The target is a methyltransferase type 12 domain-containing protein from Halobacteriovorax marinus, possibly a single domain of it. Its binding site consists of a helix and the neighboring strands and loops.

Target sequence: MSFYDHQYNNVLSNSYEYSPNNSLLDLIQLFKGQYPSFVPKKALEVGCGAGLHLVNTFEGLQLDGLDISEGAINYVSKENKGQFYCCDFLNFESERKWDLILDGHLLHCLIGASSFDSYFSKVSELLSDKGYLLLEVMCNTRNMDFDEGFYFDERSSVLSDSTKEIRTILTAFEIEQLIQRNGLKIVYLRVDETIKFIPNSIRNESRPSDPDRMRVICLKE

The starting binder is a helical miniprotein of 94 residues: MARPDSAVRGAIRFALTMLVVEANGGIFDEDLVITPKDMKELLKDAKKEIKNSLTYKTIFTPEEKKQLDDLIDEVKEISKDRSFTLEEIQDLNV

The two are predicted to dock like this:
Amino acid sequence: MSFYDHQYNNVLSNSYEYSPNNSLLDLIQLFKGQYPSFVPKKALEVGCGAGLHLVNTFEGLQLDGLDISEGAINYVSKENKGQFYCCDFLNFESERKWDLILDGHLLHCLIGASSFDSYFSKVSELLSDKGYLLLEVMCNTRNMDFDEGFYFDERSSVLSDSTKEIRTILTAFEIEQLIQRNGLKIVYLRVDETIKFIPNSIRNESRPSDPDRMRVICLKE
Amino acid sequence: MARPDSAVRGAIRFALTMLVVEANGGIFDEDLVITPKDMKELLKDAKKEIKNSLTYKTIFTPEEKKQLDDLIDEVKEISKDRSFTLEEIQDLNV
């Protein structure tokens, strides 16, 4: 094993160790409870990283994943049977349709409101008729504030660190409008102020001034 | 910095922007001029769109719901005697 392969494996183990997001798992269980007759055949998790939240959730489900990180895709594809795409979601092209698309972290990593518009257009394109999007996304809070060294541009709604733009944090109204203008019907929308989204990678505990957690279920009619 | 009614101002600004862009064939033209007459109609439509949203119905506080009408009226007043560009709507702060 080359030195390069050894370092790569260490980075994958440390950077992509799978730890399920309990909030996203709760949204999945809520969805199953609300739509007990829905039997998806194919699902896609976008921004899947090192693991898939829908594992063992639906009988016979083909569970696919997409992430921009080659390292994450290499790891997750070794552990799972589905189709895995190393791709920028906004540039992803496929003739395939998915009955269920799951996103717990990708959307707010896209930069600018036009990227959100493109995201929902892409979701609408990739969903089967009567398919669902399950989405968790950070959204602007009434008293949002950021750690030192991070800068939020209120005009663009973009959060930056000292070197780059890292997040887009829209209000719930803005996200709702962008969903609906792209032909998706919202069937569930809640903002959970008790489960904050940490907007950066410099800490592991949330603050009251962190963005809120918005949970949405969308239907393609 | 937190502003107590930023959700209402943000909703008005966003709804106006989307309505203008839709009326302009989906094209964002920051120099597009909106006359006082057009702004009055856009504000009526924006208010209706906000009030019909799930966000307004389930997330806005009672105070924010009350403030919507007041802030729409403030935008009507500042726009009654001058035109705005779409760029100026992005900077709207009432």

On the target helix, F173 presents an aromatic surface among the polar side chains of E174, E176 and Q177. Nearby strands contribute the hydrophobic I186, L189 and V191, while loops carry the charged R142, E154 and R155. All structures and changes in binding described here come from computation, not experiment. Each design is compared with the parent sequence, meaning the best one up to that point.

The first design combines E22L and S53G. Binder E22 has no stable target contact, whereas S53 lies in a loop against target F173. Our model suggests that the pair greatly hinders recognition of the target, and it is not retained. No reliable pose emerges. Glycine may loosen the loop, although loss of the charge at position 22 could also be responsible.

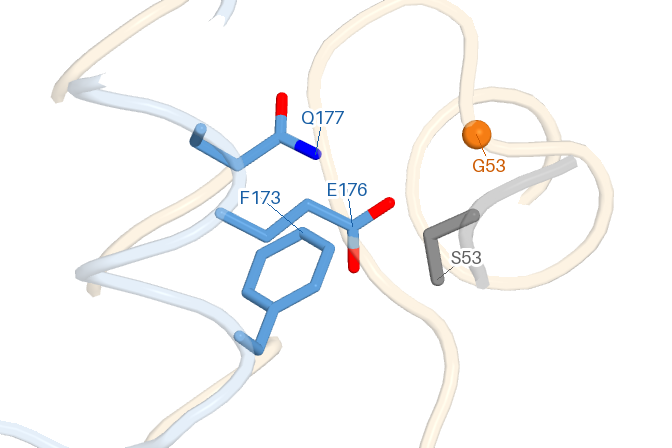
S53G overlaid on the parent pose near target F173, E176 and Q177, with the old side chain gray, the new one orange and target residues blue. Here and below, any dashes link polar atoms that lie close in one sampled model; the text counts only contacts that most of the models share.

The second design carries I50K and F60W. Binder I50 rests on target F173 from helix 2, and the loop residue F60 grazes target R142. Together, the substitutions appear to disfavor predicted binding strongly and are dropped. The binder cannot be placed with confidence. Lysine may be a poor replacement in a hydrophobic contact, and the larger tryptophan may crowd its surroundings.

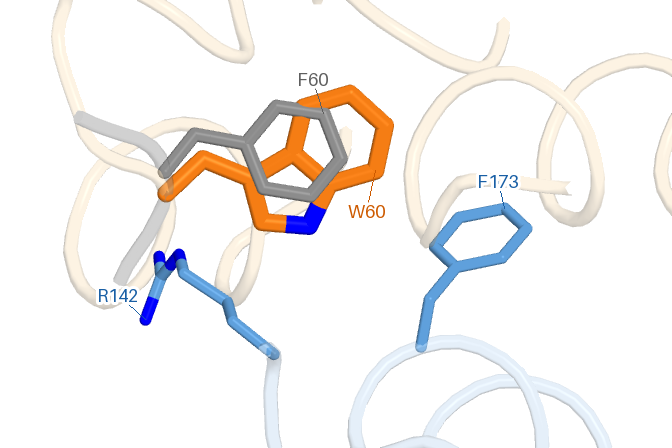
F60W overlaid on the parent pose near target R142 and F173.

The third design introduces F14Y and D91N. Binder F14, in helix 1, lies across target F173, E174, Q177 and L178, and D91 forms a salt bridge with target R155. Predicted binding is about as strong as in the parent sequence, which stays in place. Y14 keeps its predecessor's contacts except L178, N91 touches R155 without a salt bridge, and binder M18 loses target R181. The retained aromatic ring probably preserves the essential packing, and this salt bridge seems dispensable.

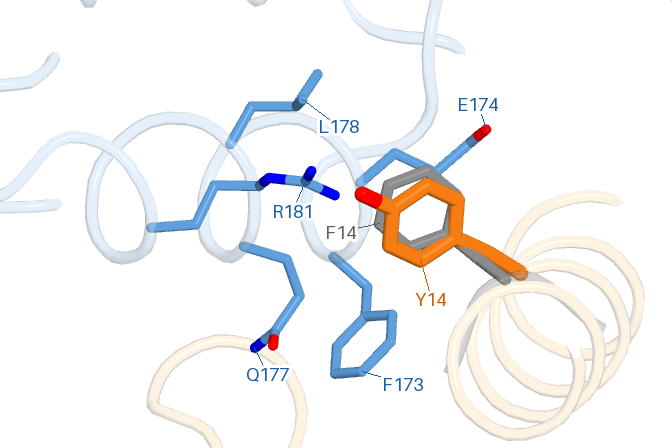
F14Y with target F173, E174, Q177, L178 and R181.

The fourth design pairs A11L with F14L, altering two helix 1 residues that both touch target F173. With these substitutions, predicted binding weakens sharply, and the parent sequence is kept. No dependable pose is obtained. Leucine may be too large for the space alanine occupies, or unable to reproduce the broad face of phenylalanine.

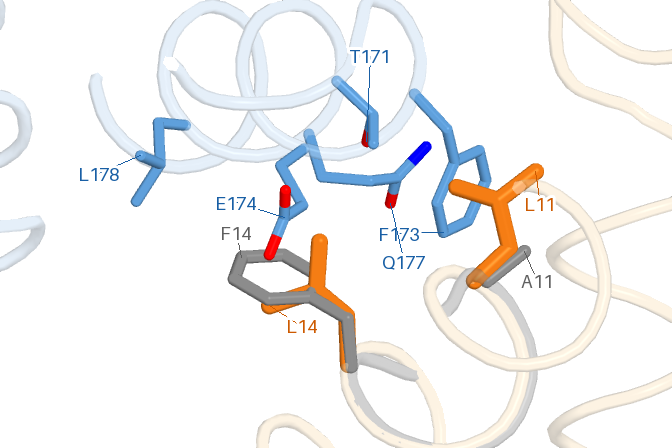
F14L and A11L overlaid on the parent pose near target T171, F173, E174, Q177 and L178.

The fifth design contains F14Q and I59F. F14 covers the target helix, while binder I59, in helix 3, contacts target L189 and V191 and hydrogen-bonds to R142 through its backbone. Set against the parent sequence, the variant is predicted to bind far less well and is discarded. Its placement is uncertain. Glutamine gives up aromatic packing, and phenylalanine may fit the strand surface poorly, so both parts of the interface could suffer.

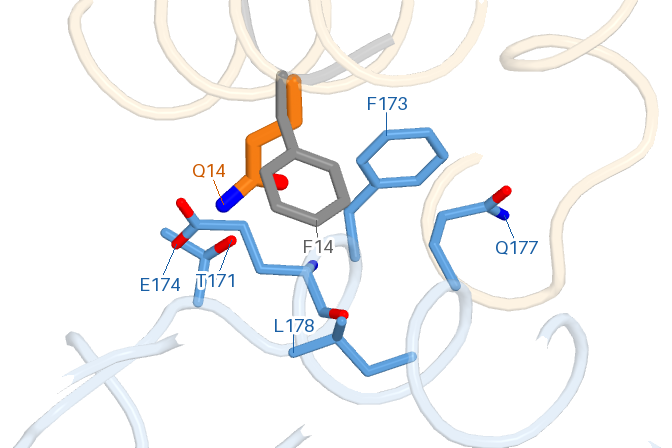
F14Q overlaid on the parent pose near target T171, F173, E174, Q177 and L178.

The sixth design makes the substitutions R3K and L54T. Binder R3 forms a salt bridge with target E154. L54, in helix 3, lies against target E176 and I186, with a backbone hydrogen bond to E176. Our model suggests that recognition is essentially unaffected, so the parent sequence stands. K3 has no persistent contact. T54 keeps the backbone bond, adds another hydrogen bond to E176 and touches L189. Threonine, with both a hydroxyl and a methyl group, plausibly suits this boundary between polar and hydrophobic surfaces.

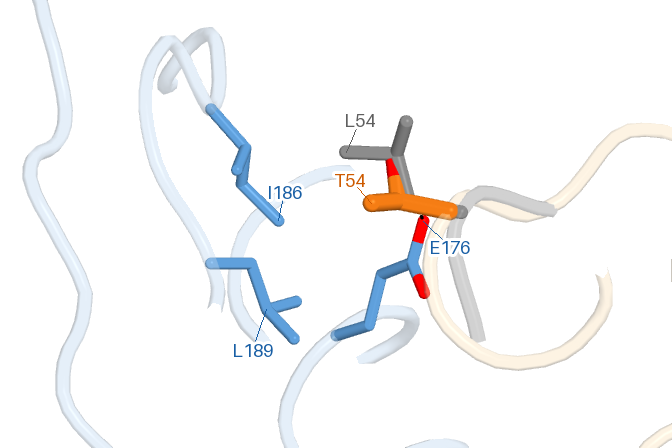
L54T with target E176, I186 and L189.

The seventh design joins E22L to S53E, again changing a residue without stable contacts and the serine beside target F173. The pair appears to disfavor predicted binding markedly and is not adopted. No convincing pose results. Glutamate could be too large here or be repelled by target E176, but E22L, shared with the first design, could account for both outcomes.

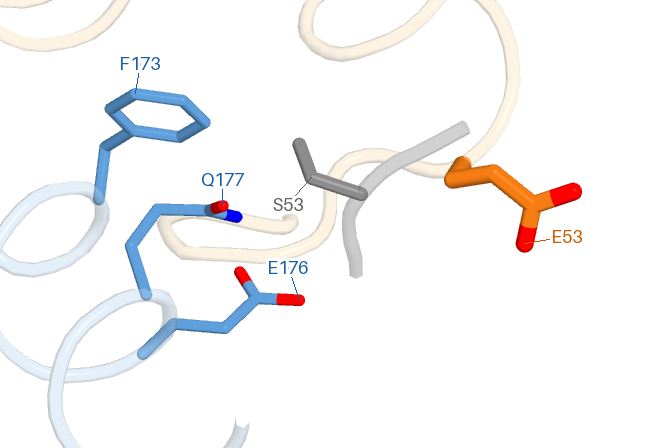
S53E overlaid on the parent pose near target F173, E176 and Q177.

The eighth design carries A2L and I50M. Binder A2, in the N-terminal loop, only brushes target R142 and N143, and I50 contacts F173. Modelled binding is about as strong as in the parent sequence, which is retained. The pose differs, however, with L2 against target E174 and M50 making no lasting contact. This result therefore does not show that methionine can replace isoleucine in the original arrangement.

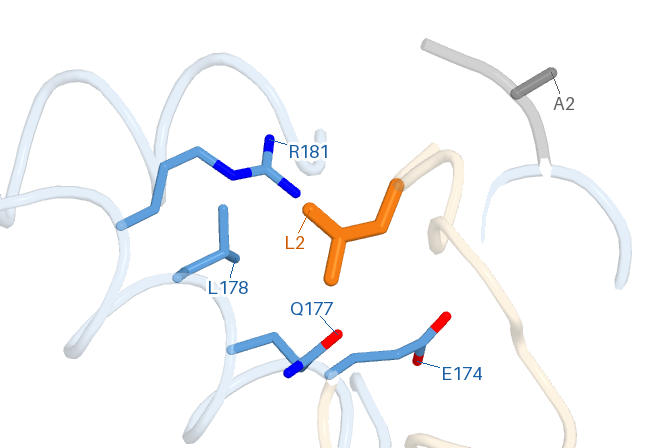
A2L with target E174, Q177, L178 and R181, the parent binder overlaid on the variant pose.

The ninth design combines F14R and S53G, at two binder positions that contact target F173. With this pair, predicted binding falls steeply, and neither substitution is kept. The model settles on no reliable pose. Although arginine could in principle pair with target E174, that may not compensate for losing the phenyl ring. S53G offers an equally possible explanation.

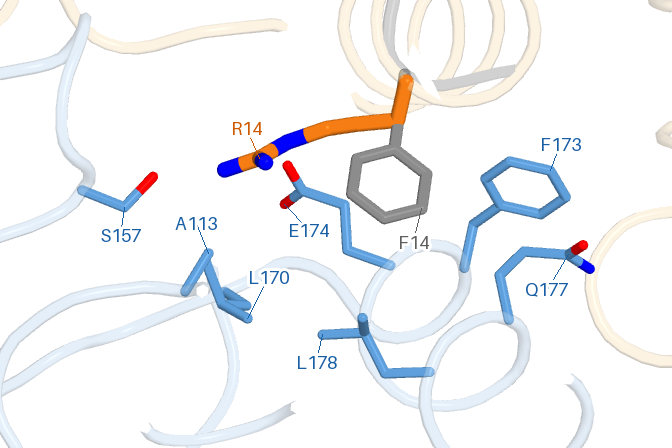
F14R overlaid on the parent pose near target A113, S157, L170, F173, E174, Q177 and L178.

The tenth design introduces T58L and E64Q. Binder T58, in helix 3, has no stable target contact, while E64, in helix 4, forms a salt bridge with target R142. Compared with the parent sequence, its predicted binding is much inferior, and it is set aside. The pose is unresolved. Neutralizing E64 removes an attraction to R142, a likely cost, though leucine might also disturb helix 3.

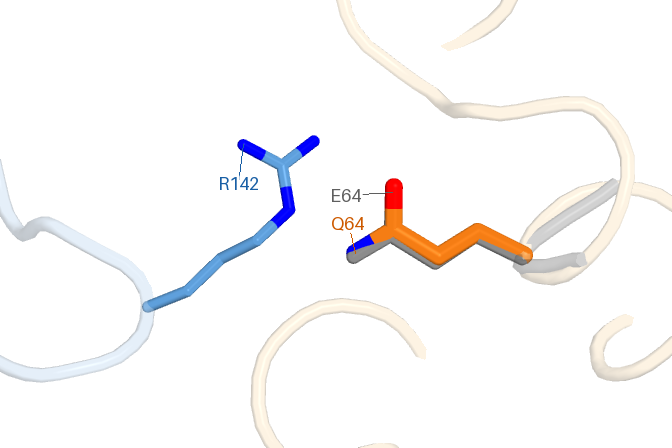
E64Q overlaid on the parent pose near target R142.

The eleventh design contains A2E and E63K. Binder A2 lightly touches target R142 and N143, and E63, in helix 4, has no persistent contact. Our model suggests that the pair greatly enhances recognition, and this design becomes the parent sequence. Neither new side chain contacts the target steadily. Instead, binder S6 gains hydrogen bonds to the target backbone at R142 and to N143, and A7 meets target T141. The altered charges may help position the N-terminal segment, but the contacts do not establish how, or which substitution matters.

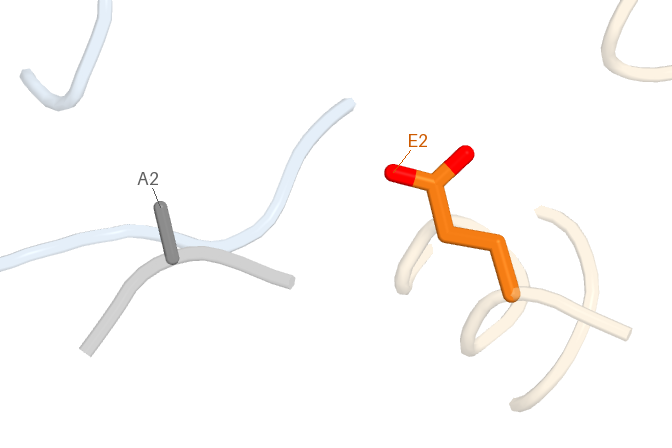
A2E with the parent binder overlaid on the variant pose and no target residue close enough to draw.

The twelfth design adds I50R and Q90Y. Binder I50 lies against target F173, and Q90, in helix 5, against target R155. In combination, they appear to disfavor predicted binding heavily and are not carried forward. The binder adopts a different pose, in which R50 only grazes F173 and Y90 meets target K185. As with lysine, a charged side chain at position 50 may suit F173 poorly, although neither is tested alone.

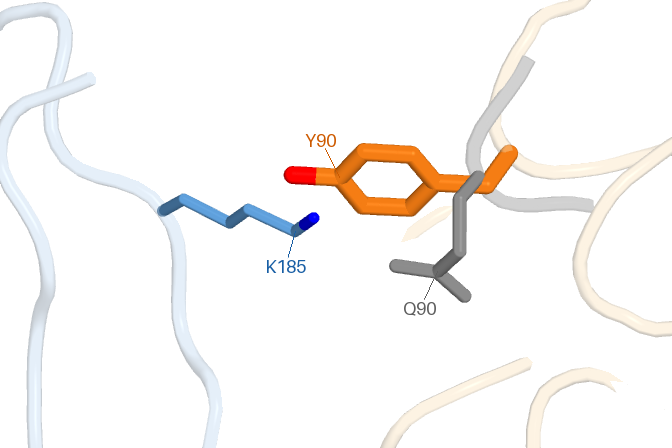
Q90Y with target K185, the parent binder overlaid on the variant pose.

The thirteenth design changes helix 3 through L54D and T55G. Binder L54 contacts target E176 and I186. T55 rests on target A172 and F173, hydrogen-bonds to their backbone, and engages E176 through both its backbone and its side chain. Predicted binding is far weaker than in the parent sequence, which is kept. No credible pose remains. Aspartate probably repels E176, while glycine removes the threonine hydroxyl and may destabilize the helix.

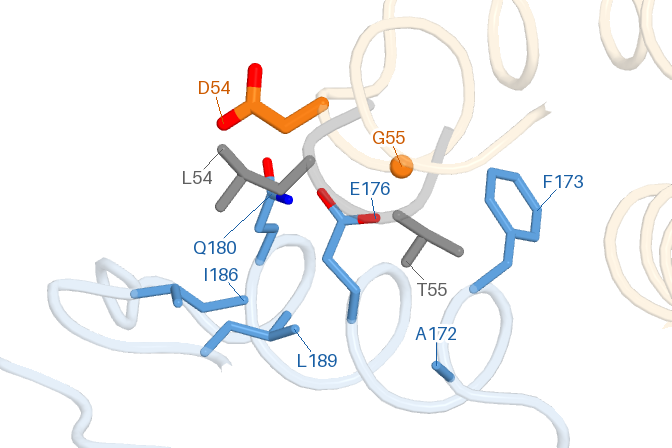
T55G and L54D with target A172, F173, E176, Q180, I186 and L189.

The fourteenth design carries G10K and E49R. Binder G10, in helix 1, makes only glancing contact with target T171 and E174, as does E49, in helix 2, with F173 and Q177. With these substitutions, predicted binding improves, and the design becomes the new parent sequence. K10 forms a salt bridge with target E154, hydrogen-bonds to its backbone and to S157, and lies against T171. R49 rests on target Q177 and hydrogen-bonds to it. Binder I59 regains its backbone bond to R142, while S6 loses its bonds to target N140, R142 and N143. Long, basic side chains likely suit the acidic and polar rim of the site, though their separate contributions are unknown.

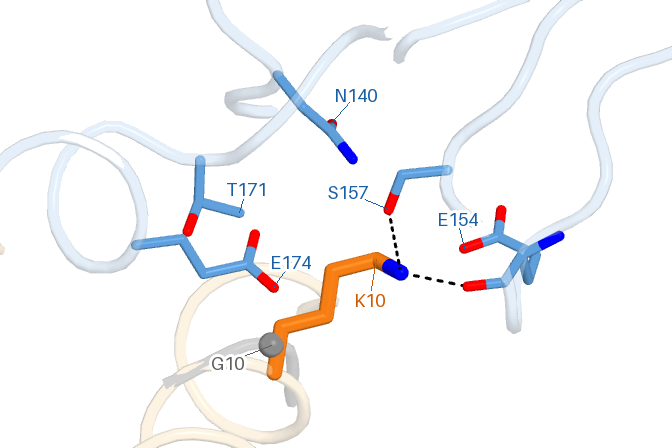
G10K with target N140, E154, S157, T171 and E174.

The fifteenth design introduces V75I in helix 4 and N93D near the binder's C-terminus, where neither original residue has a stable target contact. Set against the parent sequence, its predicted binding is practically indistinguishable, and the substitutions are not kept. Both new residues also lack steady contacts, which probably explains the tolerance. The hydrogen bond from binder R49 to target Q177 disappears without evident cost.

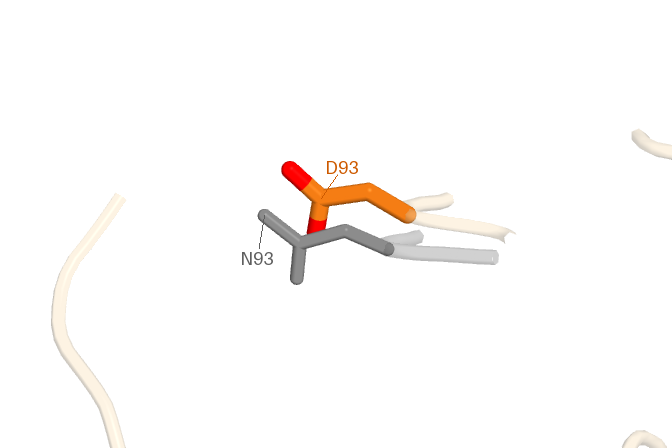
N93D, with no target residue close enough to draw.

The sixteenth design pairs A11S and T17V in helix 1. Binder A11 touches target F173, and T17 has no persistent contact. Our model suggests little effect on recognition, leaving the parent sequence unchanged. S11 still meets F173, presumably because it is nearly as small as alanine, and V17 makes no stable contact. Binder S6 recovers a hydrogen bond to target N140, while K10 loses its salt bridge with E154.

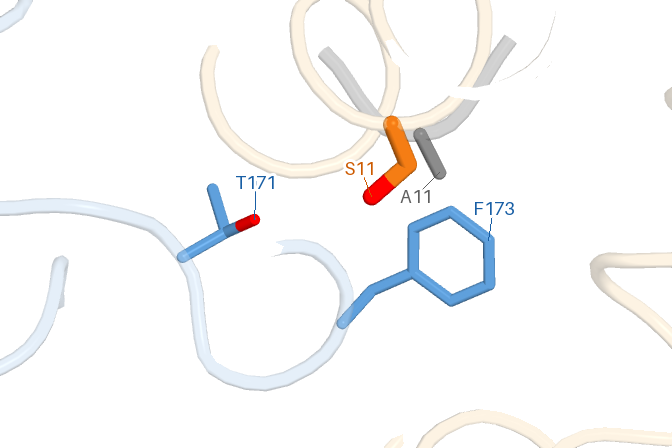
A11S with target T171 and F173.

The best design overall is the fourteenth, which carries A2E, G10K, E49R and E63K. Its interface is modelled with confidence, and it is predicted to bind far better than the starting binder.

Final sequence: MERPDSAVRKAIRFALTMLVVEANGGIFDEDLVITPKDMKELLKDAKKRIKNSLTYKTIFTPKEKKQLDDLIDEVKEISKDRSFTLEEIQDLNV

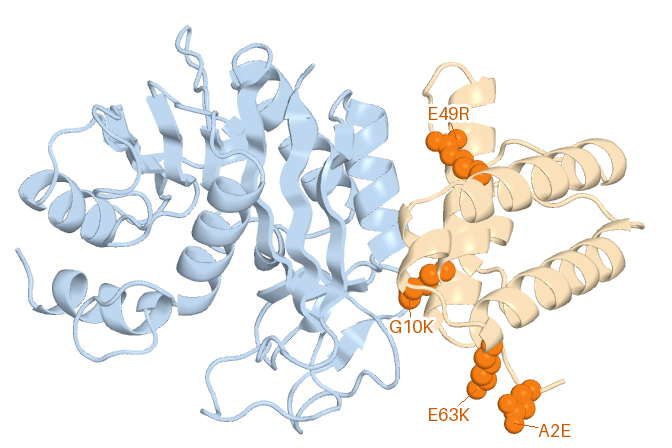
The final complex, with the target pale blue, the binder pale orange and side chains that differ from the start shown as orange spheres.

The predictions favor a binder that surrounds target F173 with small residues at positions 11, 15 and 53 and a hydrophobic one at 50, while an aromatic ring at 14 lies along the target helix. They also favor keeping T55 to hydrogen-bond with target E176, leucine or threonine at 54, I59 against the target strand surface, and E64 opposite target R142. At the rim, the preferred design places long, basic side chains at 10 and 49, reaching target E154 and Q177, and includes E2 and K63, which seem to act indirectly. The salt bridges from binder positions 3 and 91 appear less important.

Because every substitution is tested with a partner, the cautions apply to combinations. The predictions disfavor those that remove the ring at 14, enlarge 11 to leucine, put a positive charge at 50, place glycine at 53 or 55, neutralize E64, or bring an acidic side chain next to target E176.